# Nanobody mutations against a DUF4031 domain-containing protein

The target, a DUF4031 domain-containing protein: MTVYVDSLMSRGWKMRGHSVKNCHMFTDGDISELHDMAEAIGMKRSWFQNKRVPHYDLREVRRNDAIKLGAVSVTNREAVLIWRKMK

The starting nanobody, numbered sequentially along its chain: EVQLAESGGGLVEPGGSLRLSCAASGRTFDIDGMGWGRQAPGKQRELVATISRRGITRYVDSVKGRFTISRDNAKNTVYLQMNSLKPEDTAVYYCNANPENGNDQDDISWGQGTQVTVSS

Modelled complex:
Amino acid sequence: MTVYVDSLMSRGWKMRGHSVKNCHMFTDGDISELHDMAEAIGMKRSWFQNKRVPHYDLREVRRNDAIKLGAVSVTNREAVLIWRKMK
Amino acid sequence: EVQLAESGGGLVEPGGSLRLSCAASGRTFDIDGMGWGRQAPGKQRELVATISRRGITRYVDSVKGRFTISRDNAKNTVYLQMNSLKPEDTAVYYCNANPENGNDQDDISWGQGTQVTVSS
């Protein structure tokens, strides 16, 4: 069971005058593992996106924390391949 | 509007132990997760350990089995028990707190830090 983070991408938003990048954090395993990682890195449960691919949107600091705690960094292409298997 | 005050740092020999404390004050009902980071001279601050409001703990690999994070929610205090200390653990240790009701995941409160030095 693995928690993944894809690449940071700018989506045109700014925060206090700075461009904001985010990535997706998701799992191909038990959803409880995704929620446990999110809690460990200080993400709020209400930020969970319960969509076709359940995920959290992470900014740079949280993405770095997730990787330090064992999340696997993947390219966006690799993420799409994983998402296809999660049908 | 949460203030964090670390204590318990010092000079210790390799193999020794220290216990860090971090007391939160101010808007403490806004605290969700808490944690510890550290910064050695010339390096970026790195994550050490985190603890959720419900007590779920996580550690970076370099400290697993040696460090234990805990919290006392009634006192709004987080602790870091550091055993089997090594020279590479030398750093300023900072505690942090994540806001309960924040809309910005980058809005993290950090303390002023406490120096830990592990040296023969």
């Amino acid at each position: 069971m693995t928690v993944y983070v894809d690449s940071l991408m700018s989506r045109g938003w700014k925060m206090r005058g700075h461009s904001v990048k985010n990535c997706h954090m998701f799992t191909d395993g038990d959803i409880s593992e995704l929620h446990d990682m999110a809690e460990a890195i200080g993400m709020k449960r209400s930020w969970f996106q319960n969509k076709r691919v359940p995920h959290y949107d992470l900014r740079e600091v949280r993405r770095n924390d997730a990787i330090k705690l064992g999340a696997v960094s993947v390219t966006n292409r690799e993420a799409v391949l994983i998402w296809r298997k999660m049908k | 509007e949460v203030q964090l005050a670390e204590s318990g740092g010092g000079l210790v020999e390799p193999g020794g132990s220290l216990r860090l404390s971090c007391a939160a004050s101010g808007r403490t009902f806004d605290i969700d997760g808490m944690g510890w980071g550290r910064q050695a001279p010339g390096k970026q601050r790195e994550l050490v350990a985190t603890i959720s409001r419900r007590g779920i703990t996580r550690y970076v690999d370099s400290v697993k089995g040696r460090f234990t994070i805990s919290r006392d929610n009634a006192k709004n205090t987080v602790y870091l028990q550091m055993n089997s200390l090594k020279p590479e653990d030398t750093a300023v240790y900072y505690c942090n707190a994540n806001p309960e009701n924040g809309n910005d995941q980058d809005d993290i409160s950090w303390g002023q830090g406490t120096q830990v030095t592990v040296s023969s």

Every structure and binding effect described here is computed, not measured.

## Trial 1: S52D+Y59I+Q105A

Problem: In the starting design, our reference, CDR2 residue S52 hydrogen-bonds to target E39, and Y59 grazes target L69. Q105 in CDR3 lies against target M43, W47, L58, R59 and R62, with several hydrogen bonds involving backbone atoms. Does S52D+Y59I+Q105A raise predicted binding?

Solution: It doesn't; it lowers it, leaving no reliable pose. Aspartate may repel target E39, and alanine cannot span glutamine's contacts, but neither mutation can be blamed individually.

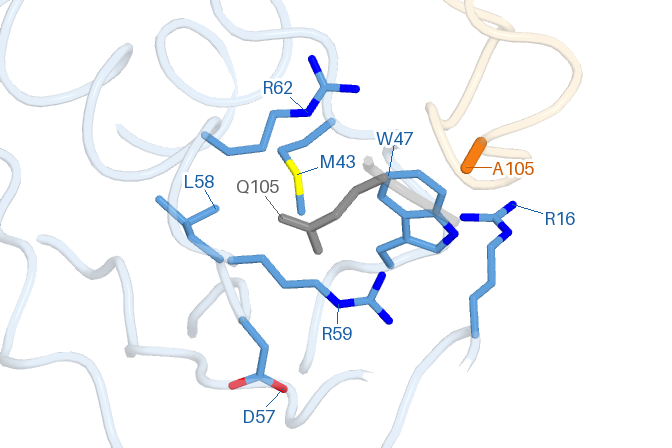
Q105A overlaid on the reference pose near target M43, W47, R59 and R62, with the old side chain gray, the new one orange and target residues blue. The close-ups each come from a single predicted structure, whose polar contacts are dashed; the text follows the consensus of the predictions, so the two can differ.

## Trial 2: R54S

Problem: R54 in CDR2 only brushes target E39. How would you characterise the effect of R54S?

Solution: Unfavourable: predicted binding suffers, and the pose becomes uncertain. So faint a contact does not explain this. Perhaps arginine's positive charge attracts the acidic target helix carrying E33, D36 and E39.

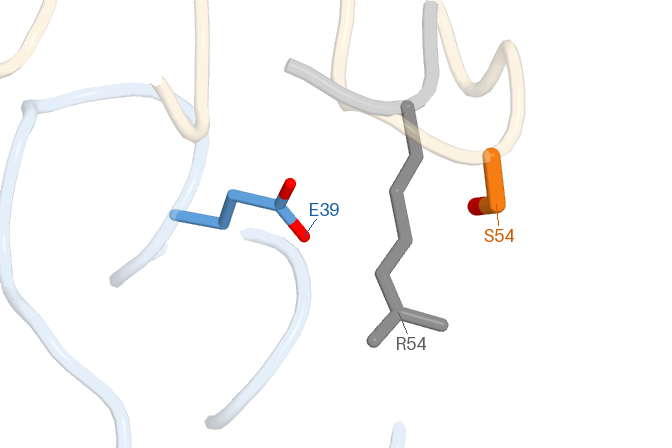
R54S beside target E39.

## Trial 3: D32E

Problem: D32 in CDR1 forms a salt bridge with target K44. What happens to affinity when D32E lengthens the side chain?

Solution: Predicted affinity holds about steady, and the reference stays. The glutamate finds no lasting partner, while target K44 trades a hydrogen bond with the binder's P99 backbone for one with its G102 backbone. The salt bridge appears dispensable.

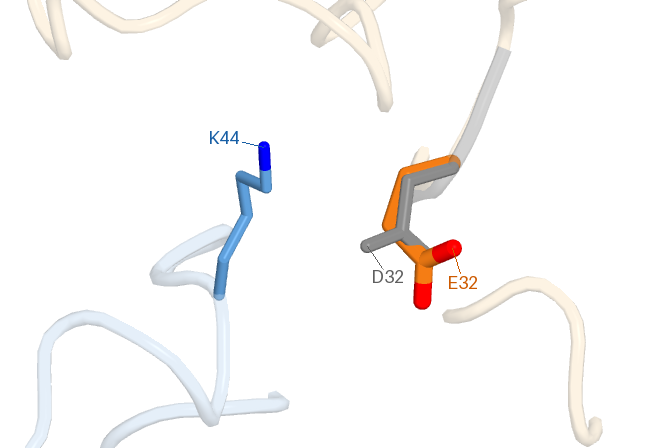
D32E with target K44.

## Trial 4: Q105D

Problem: Binder Q105 lies among target M43, W47 and L58 and the arginines R59 and R62. Can Q105D be regarded as beneficial?

Solution: No, it is predicted to be detrimental, with no dependable pose. Despite the nearby arginines, aspartate may be too short for this site and costly to strip of water beside hydrophobic groups. It also lacks glutamine's side-chain hydrogen-bond donor.

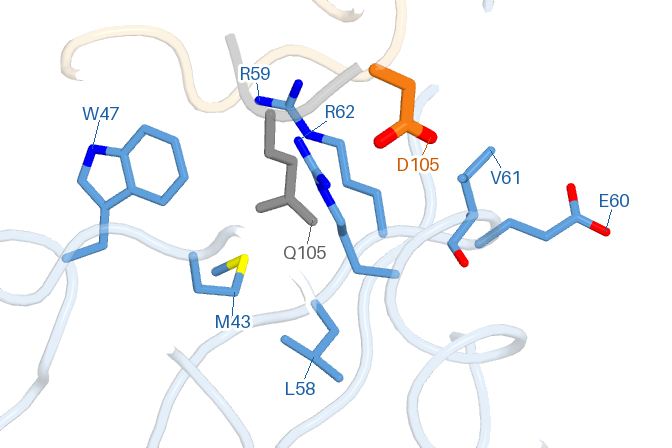
Q105D overlaid on the reference pose near target M43, W47, R59 and R62.

## Trial 5: R54E

Problem: Return to binder R54 and its light touch on target E39. Does reversing the charge with R54E weaken or strengthen the grip?

Solution: It weakens the predicted grip, and no clear pose emerges. Glutamate may be repelled by the acidic helix. Since neutral serine also fares worse, losing arginine itself probably matters.

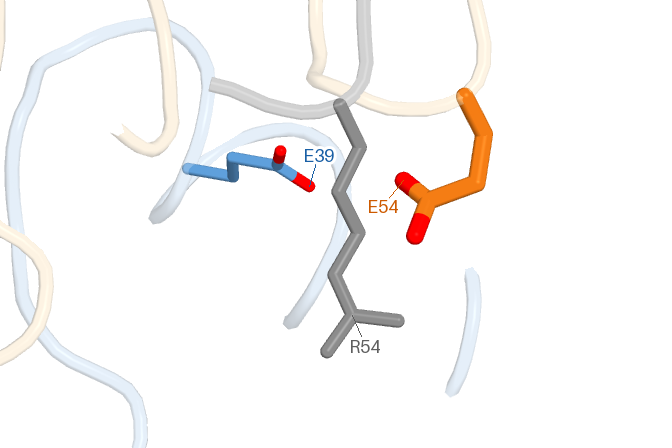
R54E beside target E39.

## Trial 6: D32V+R58V+I108G

Problem: Binder D32 pairs with target K44, R58 in CDR2 rests on target A40 and L69, and I108 in CDR3 leans on target R62. Is D32V+R58V+I108G a gain or a loss?

Solution: Seemingly a loss, with no convincing pose predicted. Valine may fall short of the surface R58 covers, and glycine has no side chain to replace I108, though their shares cannot be separated.

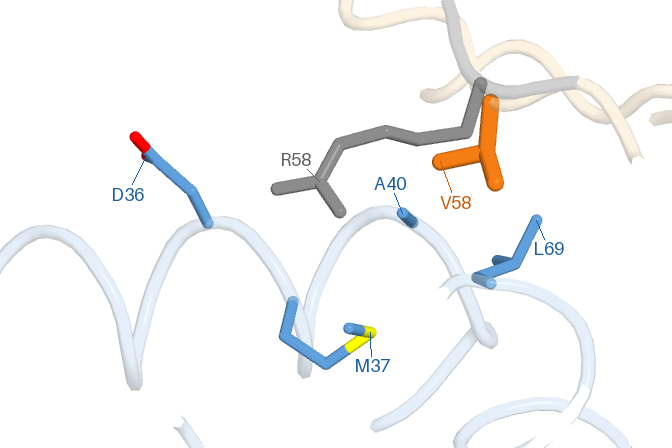
R58V overlaid on the reference pose near target D36, M37, A40 and L69.

## Trial 7: R58W+G102Q+D107Y

Problem: Binder R58 covers target A40 and L69. In CDR3, G102 skims target K44 and W47, while D107 has no consistent partner. Say whether R58W+G102Q+D107Y raises predicted binding.

Solution: It lowers it, and the binder has no settled placement. All three mutations add bulk, which may crowd the interface or reshape CDR3.

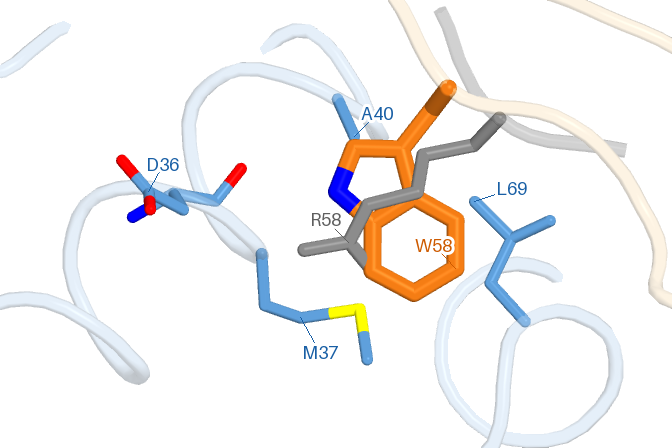
R58W near target D36, M37, A40 and L69.

## Trial 8: G102Y+D104E+D106N

Problem: Binder G102 lightly meets target K44 and W47. Further along CDR3, D104 forms salt bridges with target R16 and R59, and D106 with target R59. Characterise the effect of G102Y+D104E+D106N.

Solution: Unfavourable: computed binding suffers, without a trustworthy pose. Asparagine removes a charge, glutamate shifts another, and tyrosine restricts a flexible backbone position. Any of these could be responsible.

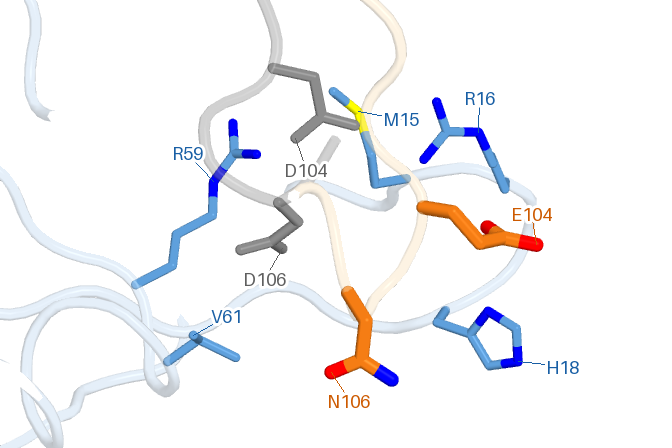
D104E+D106N overlaid on the reference pose near target R16, H18 and R59.

## Trial 9: N98Q+P99G+D106E

Problem: In CDR3, N98 hydrogen-bonds to target R62, the P99 backbone bonds to target K44, and D106 pairs with target R59. What happens to affinity with N98Q+P99G+D106E?

Solution: Predicted affinity falls, and the pose is unresolved. Two mutations keep their chemistry but lengthen its reach, while glycine loosens the loop. Together they may misalign the polar contacts.

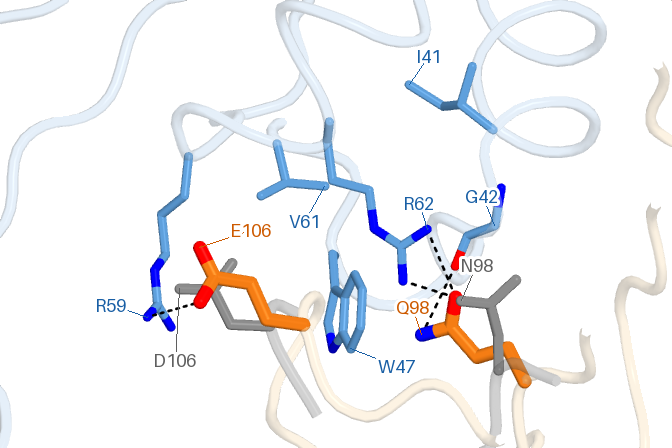
N98Q+D106E near target G42, W47, R59 and R62.

## Trial 10: R58W

Problem: Binder R58 lies across the hydrophobic target residues A40 and L69. Can R58W on its own be regarded as beneficial?

Solution: No, it is detrimental in the prediction, which offers no secure pose. The broad, rigid indole may fit poorly where a flexible arginine can adapt. This mutation could suffice to explain trial 7, though that does not clear its companions.

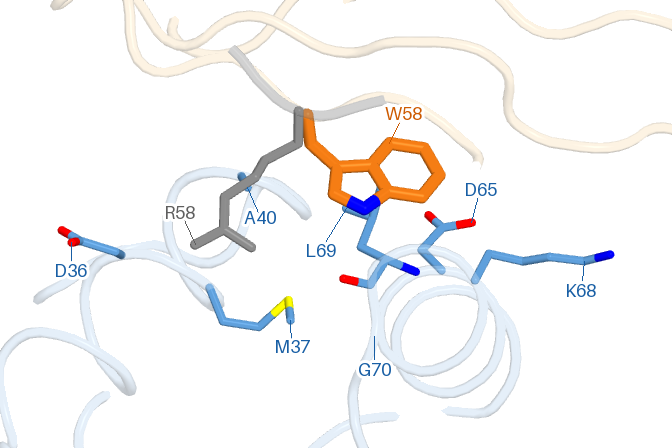
R58W overlaid on the reference pose near target M37, A40, K68 and L69.

## Trial 11: P99I

Problem: Binder P99 hydrogen-bonds to target K44 through its backbone. Does P99I weaken or strengthen the grip?

Solution: Neither; the predicted grip is essentially unchanged, and the reference stays. Isoleucine only grazes target K44. Binder D32 leaves K44 for the like-charged target E39, S52 loses its bond to E39, and T50 swaps a hydrogen bond to target A40 for packing. These contacts do not explain the even result.

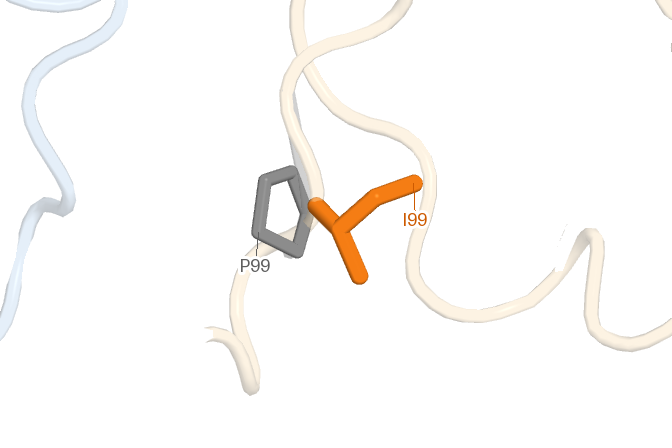
P99I with the old binder overlaid on the new pose and no target residue close enough to draw.

## Trial 12: G33P

Problem: G33 in CDR1 has no lasting contact with the target. Is G33P a gain or a loss?

Solution: Seemingly a gain in predicted binding, and it becomes the reference. Proline rests on target E39, which binder R53 now holds by a salt bridge and a backbone hydrogen bond. Binder T50 packs against target A40 instead of hydrogen-bonding, and the D32 salt bridge and S52 bond to E39 disappear. Replacing glycine may steady CDR1 and add a little contact surface.

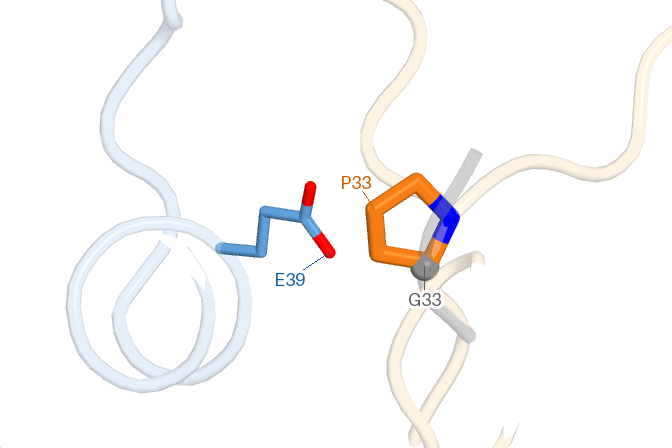
G33P beside target E39, with the old binder overlaid on the new pose.

## Trial 13: P33A

Problem: Binder P33 now sits against target E39. Does P33A raise predicted binding?

Solution: It doesn't; predicted binding is about flat, so proline stays. Alanine just reaches target E39 and G42. Binder R53 releases E39, while T50 and S52 recover their hydrogen bonds to target A40 and E39. The benefit therefore seems to come from replacing glycine with a small side chain, without requiring the ring or the R53 salt bridge.

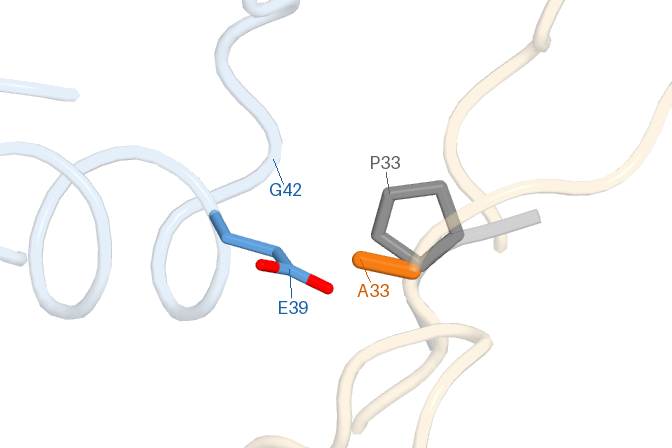
P33A near target E39 and G42, with the old binder overlaid on the new pose.

## Trial 14: I56H

Problem: I56 in CDR2 presses against target D36. How would you characterise the effect of I56H?

Solution: Favourable: predicted binding improves, and the reference now carries G33P+I56H. Histidine keeps the contact with target D36, and binder R54 gains a salt bridge to target E33. A polar ring plausibly suits a carboxylate neighbour better than a hydrocarbon does.

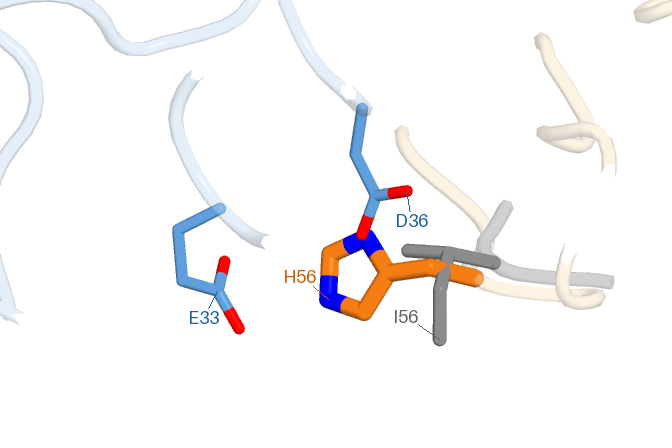
I56H near target E33 and D36.

## Trial 15: R54A+P99L+D104W

Problem: In this reference, binder R54 hydrogen-bonds to target S32 and forms salt bridges with target E33 and D36. The P99 backbone bonds to target K44, which D104 now merely brushes. What happens to affinity with R54A+P99L+D104W?

Solution: Predicted affinity falls sharply, and no credible pose remains. Losing R54's network is a likely contributor, consistent with the serine and glutamate results, though the bulkier CDR3 residues may add to the damage.

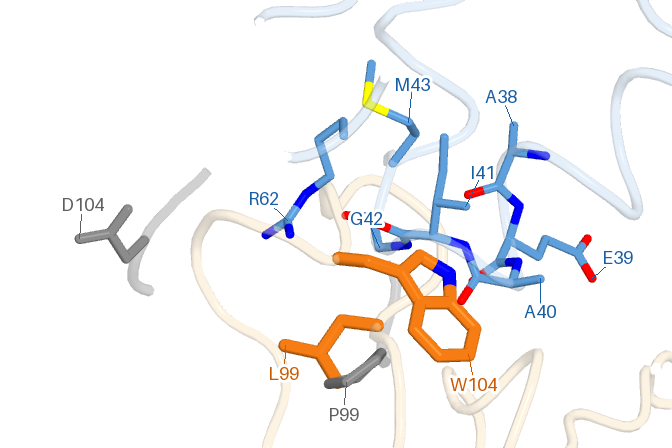
P99L+D104W overlaid on the reference pose near target E39, G42, M43 and R62.

## Trial 16: S52T+R58F+D104S

Problem: Binder S52 now hydrogen-bonds to target D36. Binder R58 pairs with target E33 and lies on target M37 and L69, while D104 grazes target K44. Can S52T+R58F+D104S be regarded as beneficial?

Solution: Yes, it is predicted to be beneficial, and all three mutations join the reference. Threonine keeps the bond to target D36 and adds packing against E39. Phenylalanine covers target D36, M37, A40 and L69, while S104 skims target K44 and W47. Both R58 and R54 lose their salt bridges to target E33.

A phenyl ring may fill this largely hydrophobic patch better than tryptophan or valine, although those were tried in an earlier reference. No single mutation can be credited.

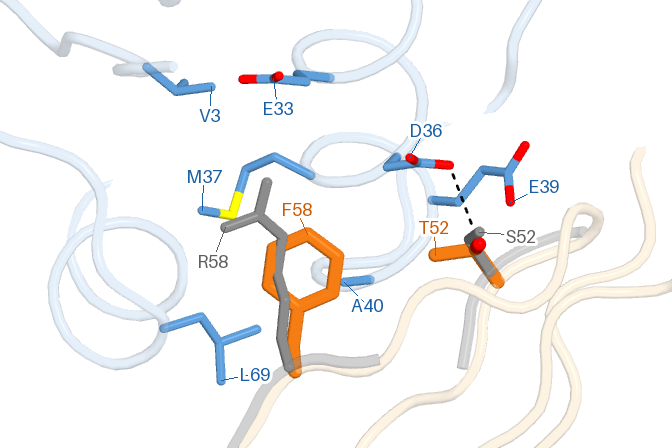
S52T+R58F near target D36, M37, E39, A40 and L69.

## Trial 17: Y59K+P99Y+Q105F

Problem: Binder Y59 lightly touches target K68 and L69, the P99 backbone bonds to target K44, and Q105 now rests only on target W47. Does Y59K+P99Y+Q105F weaken or strengthen the grip?

Solution: It greatly weakens the predicted grip, leaving the pose undetermined. Lysine may repel target K68, and two new aromatic rings may distort CDR3. The culprit is not isolated.

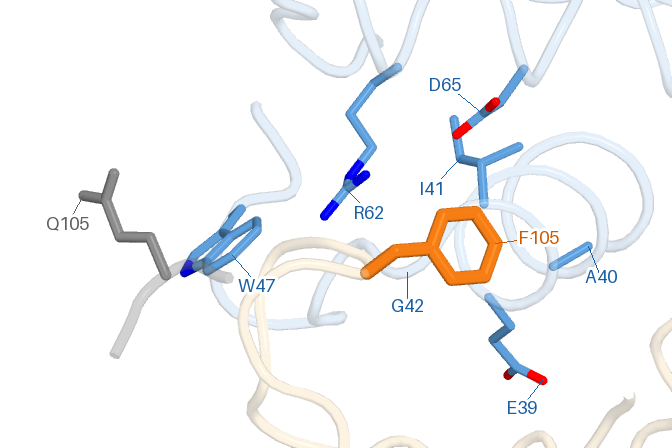
Q105F overlaid on the reference pose near target G42, W47, R62 and D65.

## Trial 18: Y59L

Problem: Binder Y59 sits at the fringe of target K68 and L69. Is Y59L a gain or a loss?

Solution: Seemingly neither; the prediction is a wash, and tyrosine stays. Leucine only brushes target L69. The aromatic ring apparently contributes little at this peripheral position.

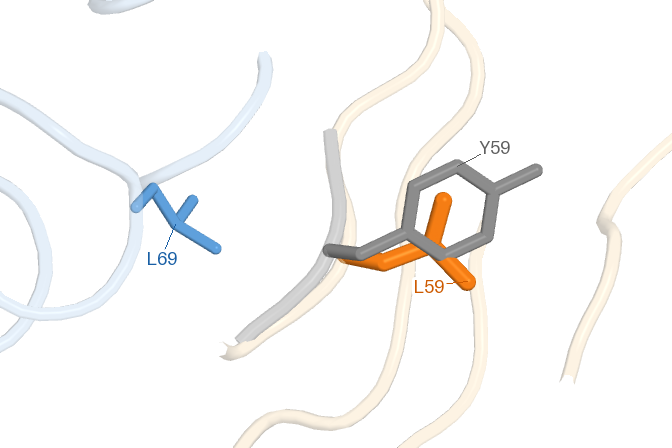
Y59L beside target L69.

## Trial 19: T52S+F58L+N98G

Problem: Binder T52 hydrogen-bonds to target D36, and F58 covers target D36, M37, A40 and L69. Binder N98 now lies on target G42 and bonds to target K44 and the backbone of E39 and M43. Say whether T52S+F58L+N98G raises predicted binding.

Solution: It lowers it substantially, with no reliable pose. Serine served at 52 in earlier references, so suspicion falls more on losing the N98 amide and shrinking F58, though neither is tested alone.

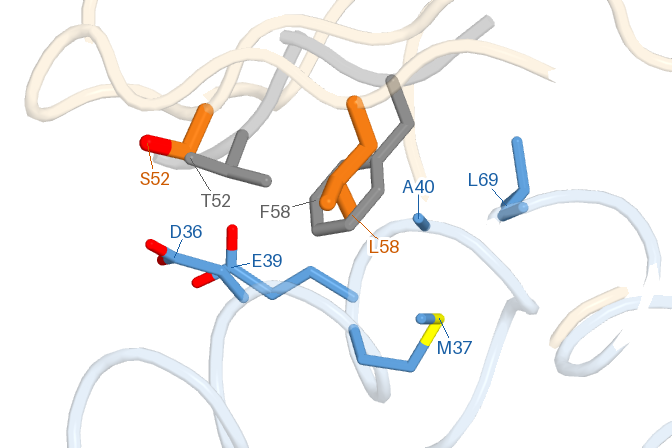
T52S+F58L near target D36, M37, E39, A40 and L69.

## The overall best design

The best design comes from trial 16 and carries G33P+S52T+I56H+R58F+D104S. It is predicted to bind far better than the start, with moderate confidence in its interface.

Its sequence: EVQLAESGGGLVEPGGSLRLSCAASGRTFDIDPMGWGRQAPGKQRELVATITRRGHTFYVDSVKGRFTISRDNAKNTVYLQMNSLKPEDTAVYYCNANPENGNSQDDISWGQGTQVTVSS

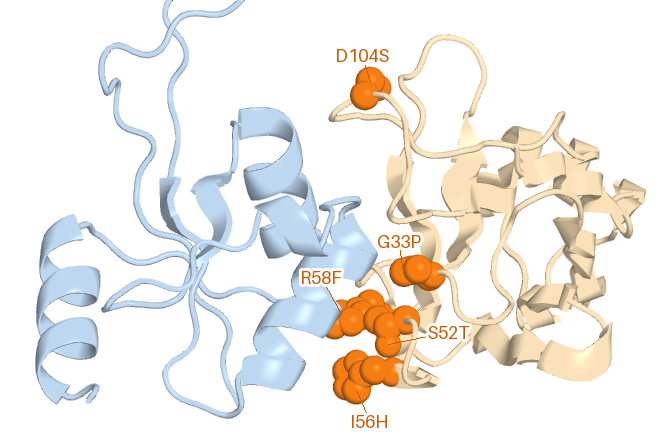
The final complex, with the target pale blue, the binder pale orange and side chains that differ from the start as orange spheres.

## What this target wants from a binder

Along the target's acidic helix, the predictions favour positive and polar side chains. Binder R54 meets target S32 and D36, H56 rests on D36, and R53 pairs with E39. A small hydroxyl-bearing residue at 52 bonds to D36, and proline or alanine suits position 33. Avoid replacing R54, and be wary of adding acids here.

On the target's hydrophobic patch of M37, A40 and L69, the favoured design places phenylalanine at 58, flanked by binder T50 on A40 and framework L47 on D65 and L69. Tryptophan at 58 is disfavoured, and valine and leucine appear only in losing combinations.

Around target G42 to W47, the predictions favour keeping CDR3's hydrogen-bonding groups: the N98 amide, E100 against target R45 and S46, and the P99 and D107 backbones against K44. Binder Q105 and I108 add packing on target W47 and G42. Avoid aspartate at 105, and treat several simultaneous changes that add bulk or flexibility to this loop with caution. Binder positions 32, 59 and 99 each tolerate the one substitution tried alone, without a predicted gain.